Redesigning a helical minibinder against a Campylobacterota phosphoribosyltransferase

The target is a phosphoribosyltransferase from Campylobacterota, and the sequence used here may be only one domain of it. The binder is an 82-residue helical minibinder. Every structure and every effect on binding described below was computed, not measured, so whether any of these designs really binds is unknown.

Target sequence: MIAPMIYYDYKRFCTDVQSLTKQCEAFRPDTILAVARGGMTLGHALSMALDVRNLQSIRTESYDGEVQRNNINVYGSCDLSASKRILVVDDIVDSGQTLMHLMPFLRSLNPAAELKIATLFTKQSALMQPDFSLHEATDWIDFFWERDFLKEGSL

Starting binder sequence: SLDEEIAAALGGPAGELYRQLMKLLRLAEEAKNKAENTLAYIKETGDYSPLARKIFKYYADDHADNVSNAIIVKEAFEAARQ

Computed backbone of the complex, before any changes:
């Protein structure tokens, strides 16, 4: 018996963006930083809904070659020097380890900026929880932006 | 439960870290069971589809993440008890 899977479609995403926008409004972000790739769709949608033109992205990868190390490589170029309130955006927080490394790195780039995190989902097991989130992830979530670009049967 | 009694007796940061550790171990076991159930399904039915393999990978990765987090929390727990 296969454990359940949730297909997260565009209609649900639109509703959720509206809900998450309401949570984030009081923070008044002047910058949205999407964590690639998973945060790109949400980051774009929130930039439009909150009318934040300063939309940037950053990429992270786990460090290869060492077992049981929580090392994260951060790639990409962003300019946070003029930012005052940065909304860091991802689709889901799984372990929370990426955020544990990313947030101190971002704080080092602009110590004066306020940083907050918004996601659609988070797991109970995450070591760091987002400031804004809508749903608990208990099973695999098949996001439309991961599934719908693939040919049927090519999975 | 014994885990809750132990956490209460420890108190403070050590007690909270102990609770977190026990939760992570439980979640790791649950993820492992889901991965094993998915693998059994694949073998019994012959369904080696990309979807079935993705489901297996998801729970195998969830198990590994919970174990990795448990190790981090265990180290913090041991430090808090010093």
């Amino acid at each position: 018996m296969i454990a359940p899977m949730i297909y997260y479609d565009y209609k649900r995403f639109c509703t959720d963006v509206q809900s998450l926008t309401k949570q984030c409004e009081a923070f008044r972000p002047d910058t949205i930083l999407a964590v690639a790739r998973g945060g790109m769709t949400l980051g774009h949608a929130l930039s439009m809904a909150l009318d934040v033109r300063n939309l940037q992205s950053i990429r992270t990868e786990s460090y290869d070659g060492e077992v049981q190390r929580n090392n994260i490589n951060v790639y990409g170029s962003c300019d946070l020097s003029a930012s005052k309130r940065i909304l860091v955006v991802d689709d889901i927080v799984d372990s929370g380890q990426t955020l544990m490394h990313l947030m101190p790195f971002l704080r080092s780039l602009n110590p004066a900026a306020e940083l907050k995190i918004a996601t659609l989902f988070t797991k109970q097991s995450a070591l760091m929880q987002p400031d804004f989130s809508l749903h608990e992830a208990t099973d695999w979530i098949d996001f439309f932006w991961e599934r719908d670009f693939l040919k049927e049967g090519s999975l | 439960s014994l885990d809750e009694e132990i956490a209460a007796a420890l108190g403070g940061p050590a007690g909270e870290l102990y609770r977190q550790l026990m939760k992570l171990l439980r979640l790791a076991e649950e993820a492992k069971n889901k991965a094993e159930n998915t693998l059994a399904y694949i073998k019994e039915t012959g369904d080696y589809s990309p979807l079935a393999r993705k489901i297996f990978k998801y729970y195998a990765d969830d198990h590994a993440d919970n174990v990795s987090n448990a190790i981090i929390v265990k180290e913090a727990f041991e430090a808090a008890r010093q």

The starting design laid helices 2 and 3 against a site built mostly from target loops: I2 to M5 near the start of the chain, S95 and Q97, K123 to L127, T138 to W140, and S154 and L155. On helix 2 of the binder, K23, L24 and L27 lay against target Q124 and S125, K34 formed a salt bridge with target D139, and T38 and Y41 touched target I2. Helix 3 carried more of the interface. At its start, P50 met target L155, while L51, K54 and I55 gathered around target W140, with L51 also reaching M5 and I55 reaching I2. In the middle, Y58 hydrogen-bonded to target K123 and to the backbone of D139, Y59 hydrogen-bonded to D139 and rested on A3, and D62 formed a salt bridge with K123. Further along, D65 touched target S95, N66 hydrogen-bonded to S125, S68 hydrogen-bonded to Q97, and N69 hydrogen-bonded to Q97 and to the backbone of S95 and S125. I72 lay against Q97 and L127. This design was the first parent sequence, and each variant below was compared with the best design up to that point.

The first variant carried S68L, on helix 3. The substitution was predicted to be deleterious, and the parent sequence stayed as it was. S68 had hydrogen-bonded to target Q97, whereas L68 made no steady contact with the target. Nearby, Y59 lost its hydrogen bond to target D139 and I72 its contact with Q97, although K23 gained a hydrogen bond to Q124. A likely reason is that leucine's nonpolar side chain cannot hydrogen-bond to the polar amide of Q97.

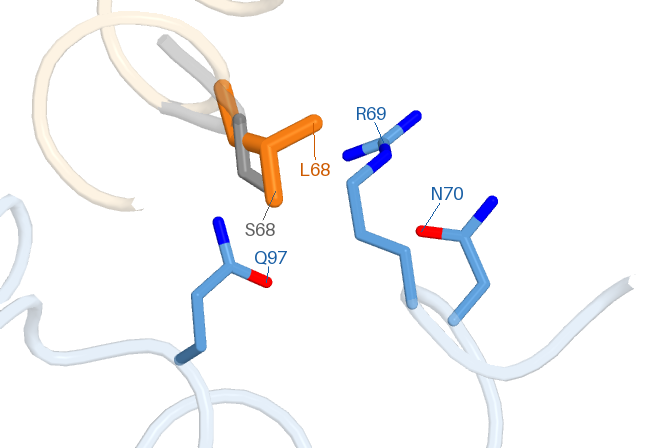
Close-up of S68L with the old side chain in gray, the new one in orange and target residues R69, N70 and Q97 in blue. Dashes in these pictures mark polar contacts in a single prediction; the text follows the consensus of the predictions, so the two can differ.

The next variant combined Q20F on helix 2 with I55L on helix 3. Predicted binding was improved, and both substitutions were carried into a new parent sequence. Q20 had made only a marginal contact with target L127, while F20 lay against target S125. L55 kept the contact that I55 had made with target I2 but lost the one with W140. K23 also lost its contact with Q124, and Y59 its contact with A3. The larger, aromatic side chain at position 20 may have helped, but the contacts do not clearly account for the gain, and the two substitutions were not separated.

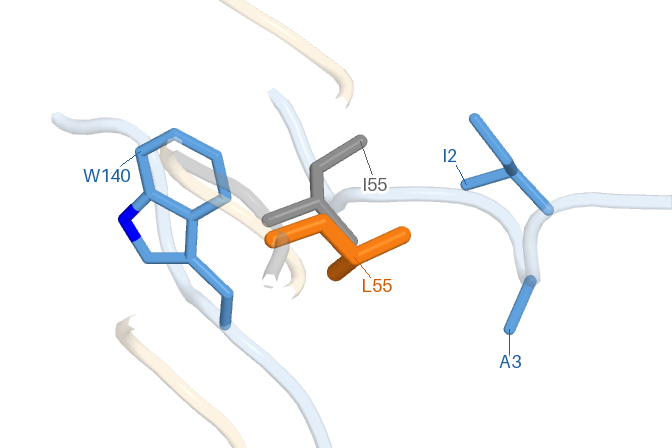
Close-up of I55L with target residues I2, A3 and W140.

L51E came next, at the start of helix 3. Its predicted effect was neutral, so the parent sequence was kept. L51 had touched target M5 and W140; E51 kept the contact with M5 and lost the one with W140. Swapping a nonpolar side chain for a negatively charged one would often be costly in an interface. That it was not here suggests that binding depends little on a nonpolar side chain at this position.

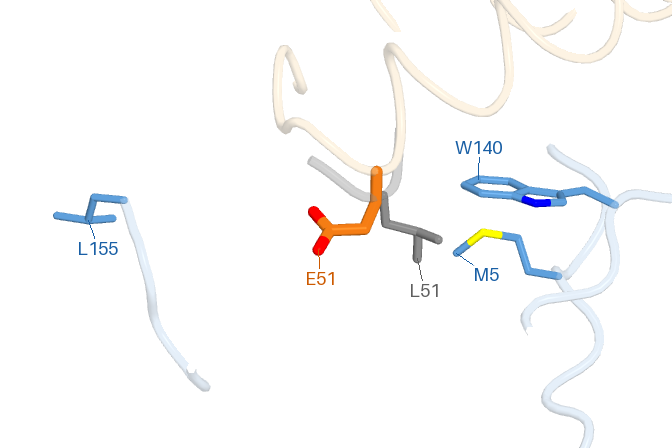
Close-up of L51E with target residues M5, W140 and L155.

One turn further along helix 3, a variant carried K54L. It came out far behind the parent sequence in the prediction and was not carried forward. K54 had rested on target W140. With L54, the model no longer placed the binder with confidence, so no new contacts can be read from it. Leucine is shorter than lysine and has no charge, and the loss of one or both of those features may explain the result.

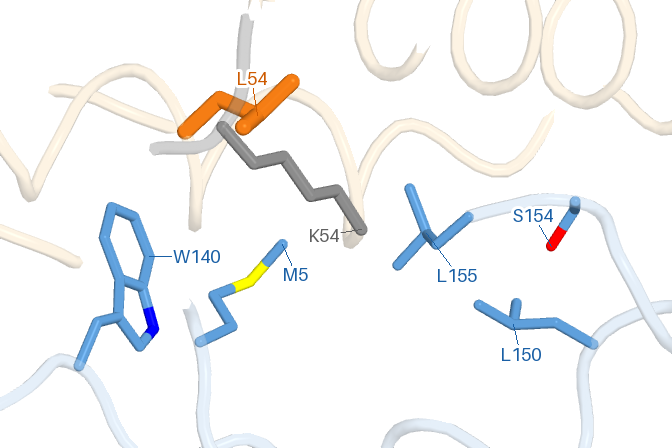
Close-up of K54L with target residues M5, W140, L150, S154 and L155.

E75K was tested near the far end of helix 3. Predicted binding was essentially unchanged, and the parent sequence was retained. Neither E75 nor K75 made a steady contact with the target. The substitution reversed the charge, yet at a position this loosely connected to the target that probably mattered little.

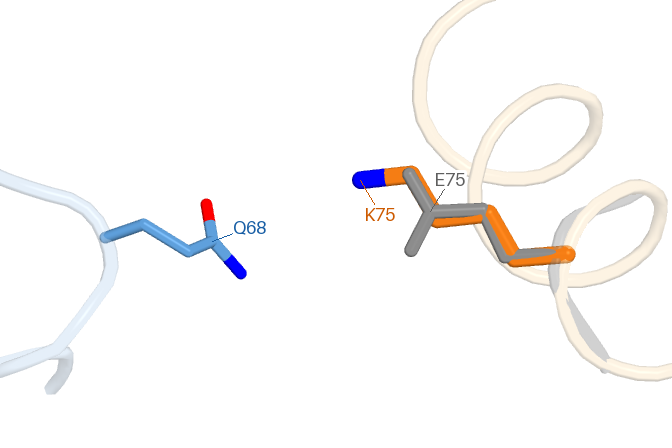
Close-up of E75K with target residue Q68.

The following variant paired L27H on helix 2 with D65Y on helix 3. The pair was predicted to be strongly deleterious, and neither substitution was kept. L27 had lain against target S125, while H27 made only marginal contact with Q124 and S125. Y65 held on to the contact D65 had made with target S95 and added one with D94. The weakened contact at position 27 may have contributed, since histidine is more polar than leucine, but the two effects cannot be told apart.

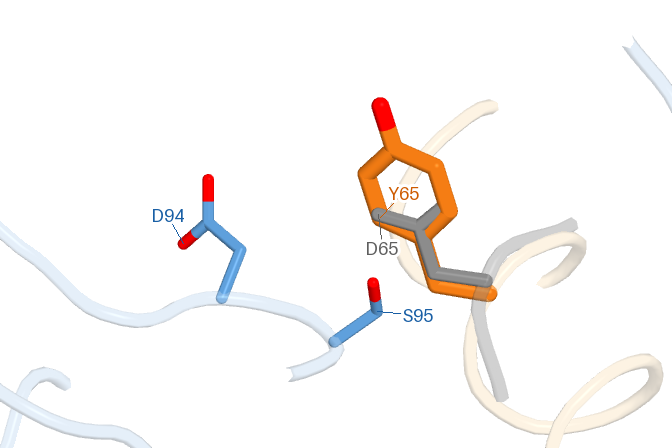
Close-up of D65Y with target residues D94 and S95.

P50S and Y58R, both on helix 3, were then tried together. The predicted effect was strongly negative, and the parent sequence stood. P50 had touched target L155. Y58 had hydrogen-bonded to target K123 and to the backbone of D139, and had also lain against D139 and W140. The model gave no reliable placement for the variant, so its contacts are unknown. One plausible factor is that R58 would bring a positive charge towards target K123, which is also positively charged, but the share due to P50S is unresolved.

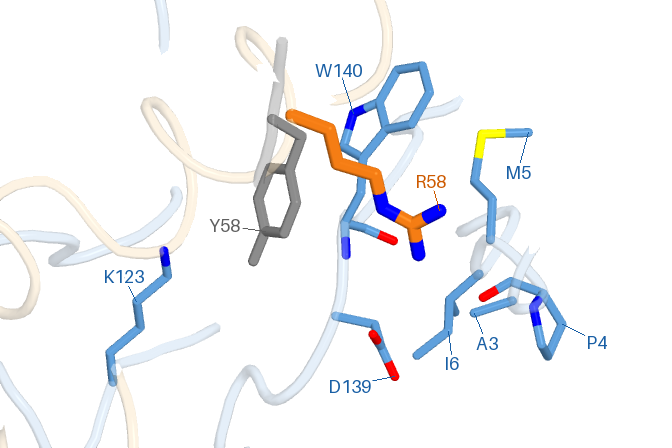
Close-up of Y58R, laid onto the earlier design's pose, with target residues A3, P4, M5, I6, K123, D139 and W140.

A variant with N66V, on helix 3, followed. It was predicted to be beneficial, and V66 joined F20 and L55 in the parent sequence. N66 had hydrogen-bonded to target S125; V66 gave up that bond but still lay against S125. Elsewhere, K34 gained a hydrogen bond to the backbone of target T138, while F20 lost its contact with S125. A possible reason for the gain is that nonpolar valine is easier to bury than asparagine, whose polar amide needs hydrogen-bonding partners.

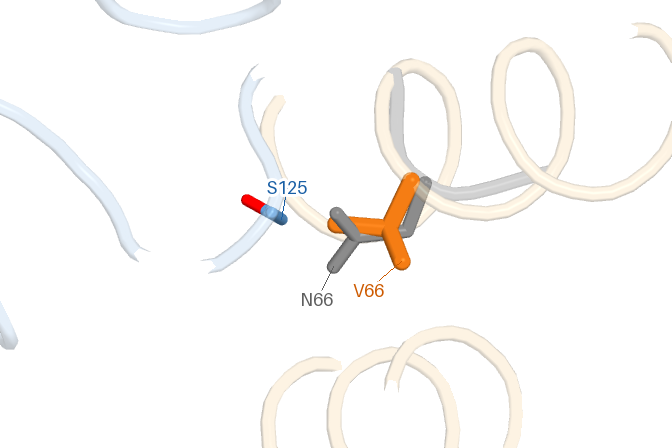
Close-up of N66V with target residue S125.

Next, Y58R was combined with Y59H, changing two neighbouring tyrosines on helix 3. This variant ranked far behind the parent sequence in the prediction, and both tyrosines were kept. R58 still lay against target W140 but lost the hydrogen bonds to K123 and to the backbone of D139. H59 lost the hydrogen bond to D139 and made only marginal contact with A3. L51 also lost W140, D65 lost S95, and binder D62 and D65 now sat close to target D94, a residue of the same charge. The loss of the tyrosines' hydrogen bonds is a likely cause, though the variant does not show which tyrosine mattered more.

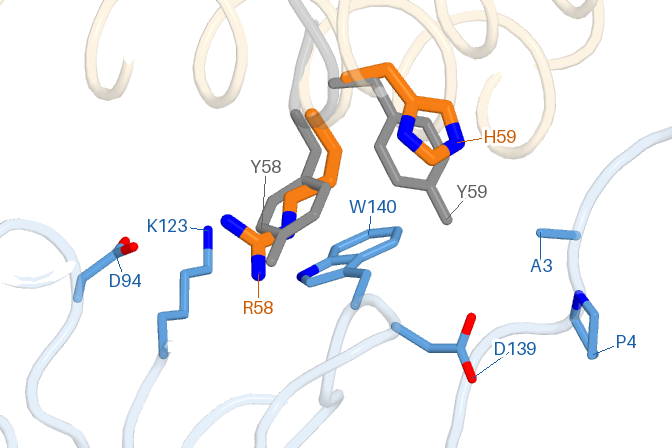
Close-up of Y58R and Y59H with target residues A3, P4, D94, K123, D139 and W140.

N69A was tested alone on helix 3. The substitution was predicted to be strongly deleterious, and N69 was retained. N69 had hydrogen-bonded to target Q97 and to the backbone of S95 and S125, as well as lying against L127. A69 kept only the contact with L127. S68 lost its hydrogen bond to Q97 as well, and I72 its contact with L127. Alanine has no polar side-chain group with which to replace those hydrogen bonds, which probably explains much of the drop.

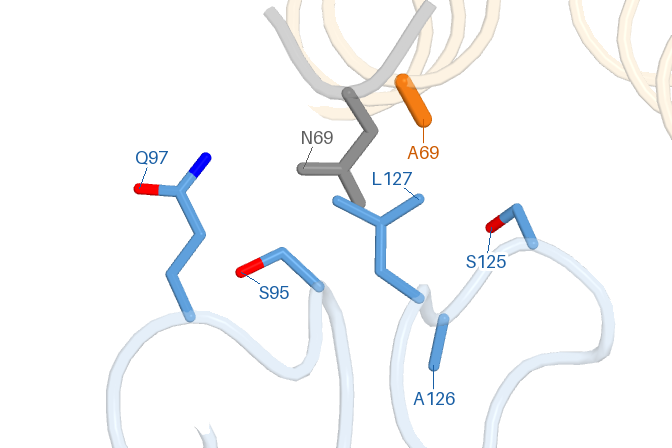
Close-up of N69A with target residues S95, Q97, S125, A126 and L127.

At position 55, the next variant carried L55T. Predicted binding was about the same, and L55 stayed in the parent sequence. Both L55 and T55 lay against target I2, although L51 lost its contact with W140 in the variant. The shared contact with I2 may be why the smaller, more polar threonine was tolerated.

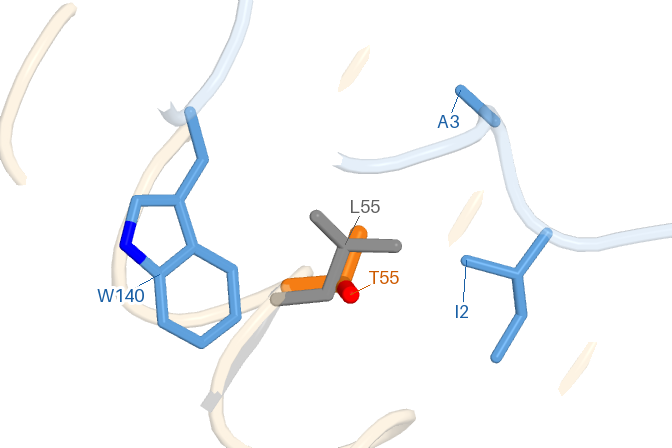
Close-up of L55T with target residues I2, A3 and W140.

L55F and N69Q were then introduced together. The outcome was a large predicted loss of binding, and neither was carried forward. L55 had touched target I2, and N69 had made the hydrogen bonds to Q97 and to the backbone of S95 and S125. The model did not settle on a dependable pose for the variant. Glutamine has the same amide group as asparagine on a longer side chain, so it may not fit the same set of partners, but the bulkier F55 could equally have contributed.

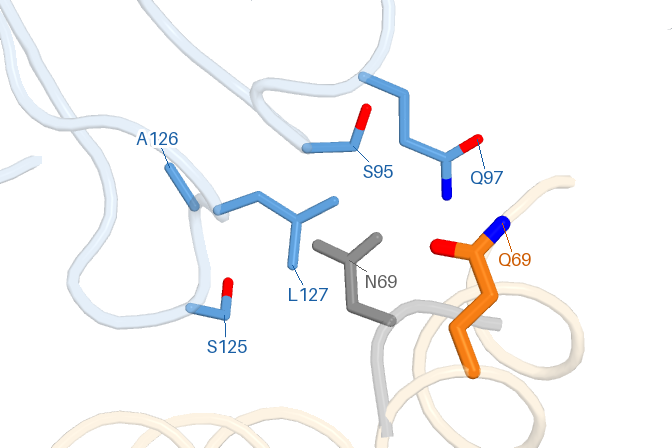
Close-up of N69Q, laid onto the earlier design's pose, with target residues S95, Q97, S125, A126 and L127.

Another pair on helix 3 was K54Y with Y58L. It was predicted to be far worse than the parent sequence, which was left unchanged. In that parent, K54 lay against target W140 and L155, and Y58 made its hydrogen bonds to K123 and to the backbone of D139. The variant's pose was too uncertain to read. L58 could not make those hydrogen bonds, which is a probable part of the loss; the contribution of Y54 was not isolated.

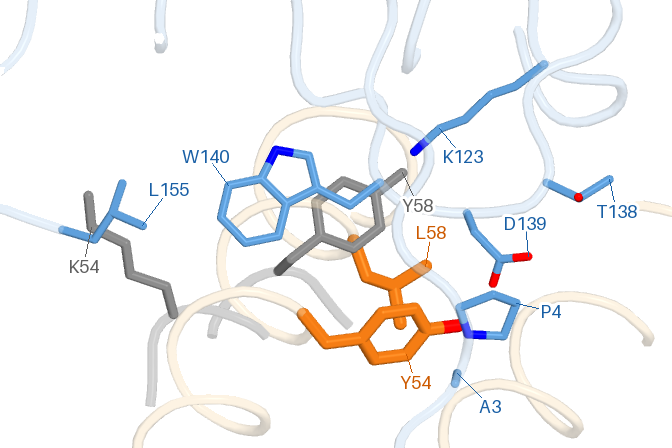
Close-up of K54Y and Y58L, laid onto the earlier design's pose, with target residues A3, P4, K123, T138, D139, W140 and L155.

S68N and N69L were tried together, again on helix 3. Predicted binding was greatly reduced, and S68 and N69 both remained. S68 had hydrogen-bonded to target Q97, next to the hydrogen bonds of N69 to Q97 and to the backbone of S95 and S125. No trustworthy pose was obtained for the variant. Leucine at position 69 cannot hydrogen-bond through its side chain, which probably hurt, while the effect of N68 remains unknown.

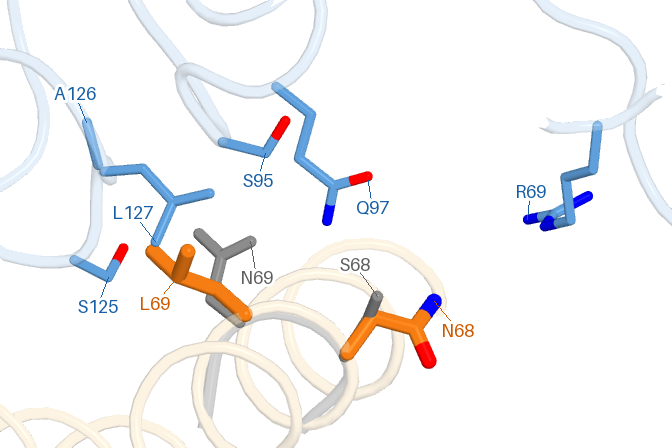
Close-up of S68N and N69L, laid onto the earlier design's pose, with target residues R69, S95, Q97, S125, A126 and L127.

On helix 2, a variant carried L24H. It was predicted to be strongly deleterious, and L24 was kept. L24 had lain against target S125. H24 kept that contact and even added a hydrogen bond to the backbone of S125, while D65 lost its contact with S95. These contacts do not explain so large a drop. The greater polarity of histidine may carry a cost that they do not show.

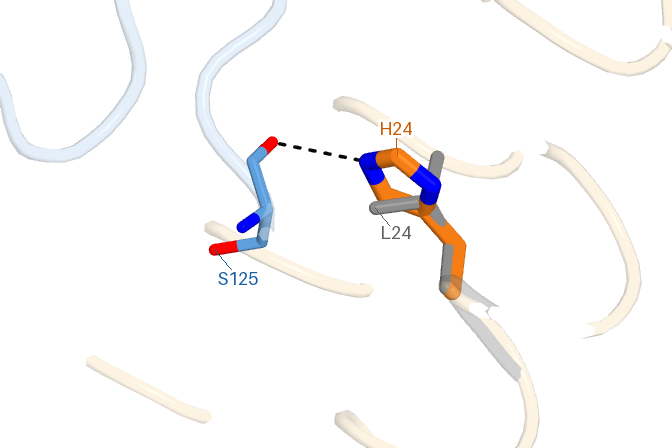
Close-up of L24H with target residue S125.

The next variant carried L51M, at the start of helix 3. The predicted effect was neutral, and the parent sequence was again left as it was. L51 had touched target M5, W140 and L155, and M51 touched the same three residues. Both side chains are nonpolar and similar in size, which fits the result.

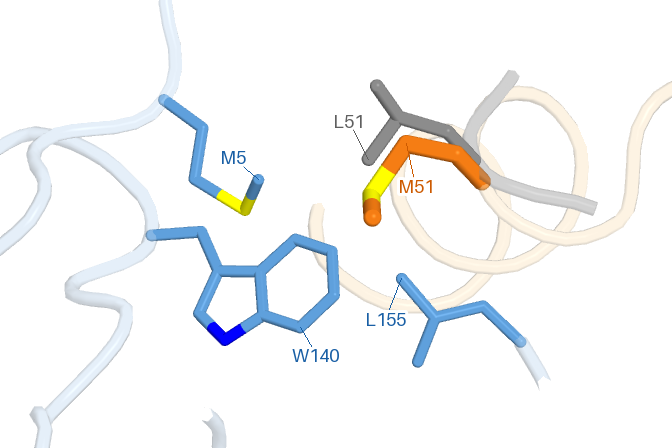
Close-up of L51M with target residues M5, W140 and L155.

The overall best design was therefore the parent sequence carrying Q20F, I55L and N66V. It was predicted to bind far better than the starting design, and its modelled interface was confident.

Final binder sequence: SLDEEIAAALGGPAGELYRFLMKLLRLAEEAKNKAENTLAYIKETGDYSPLARKLFKYYADDHADVVSNAIIVKEAFEAARQ

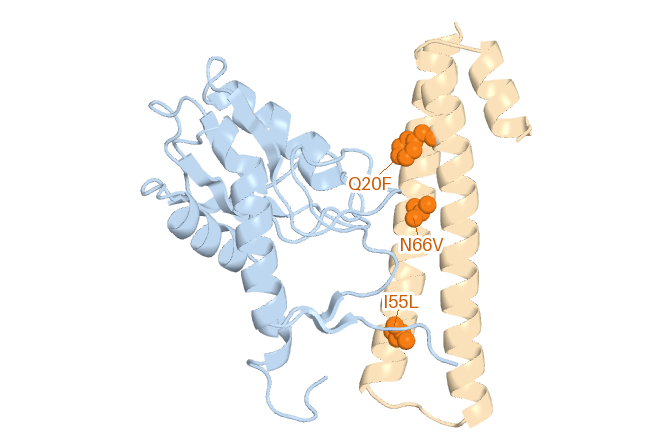
The whole final complex, with the target in pale blue, the binder in pale orange and the side chains that differ from the start as orange spheres.

Taken together, the predictions favor a binder that meets this target with polar side chains at a few fixed points and nonpolar ones between them. The clearest requirement was N69, which hydrogen-bonded to target Q97 and to the backbone of S95 and S125: alanine alone cost a great deal, and both pairs that replaced N69 also did badly. Beside it, a small polar side chain at position 68 suited Q97 better than leucine did. Y58 is best left as tyrosine, since every variant that changed it was strongly unfavorable, although each also changed another residue. Y59 probably deserves the same care, on thinner evidence.

Position 54 favored lysine against target W140 and L155; leucine alone was strongly unfavorable, and tyrosine appeared only in a pair that did poorly. On helix 2, the predictions favored leucine at position 24, and probably at 27, facing target Q124 and S125, with histidine best avoided at 24. Valine at 66 was favored over asparagine against S125. F20 arrived together with L55, so its own value is uncertain. Positions 51 and 55 were more forgiving: glutamate and methionine were tolerated at 51 and threonine at 55, while phenylalanine at 55 was never tested alone. K34 and D62 were not varied, but their salt bridges with target D139 and K123 are sensible contacts to preserve. Position 75, which had no steady contact, tolerated a reversal of charge and seems a freer place for change.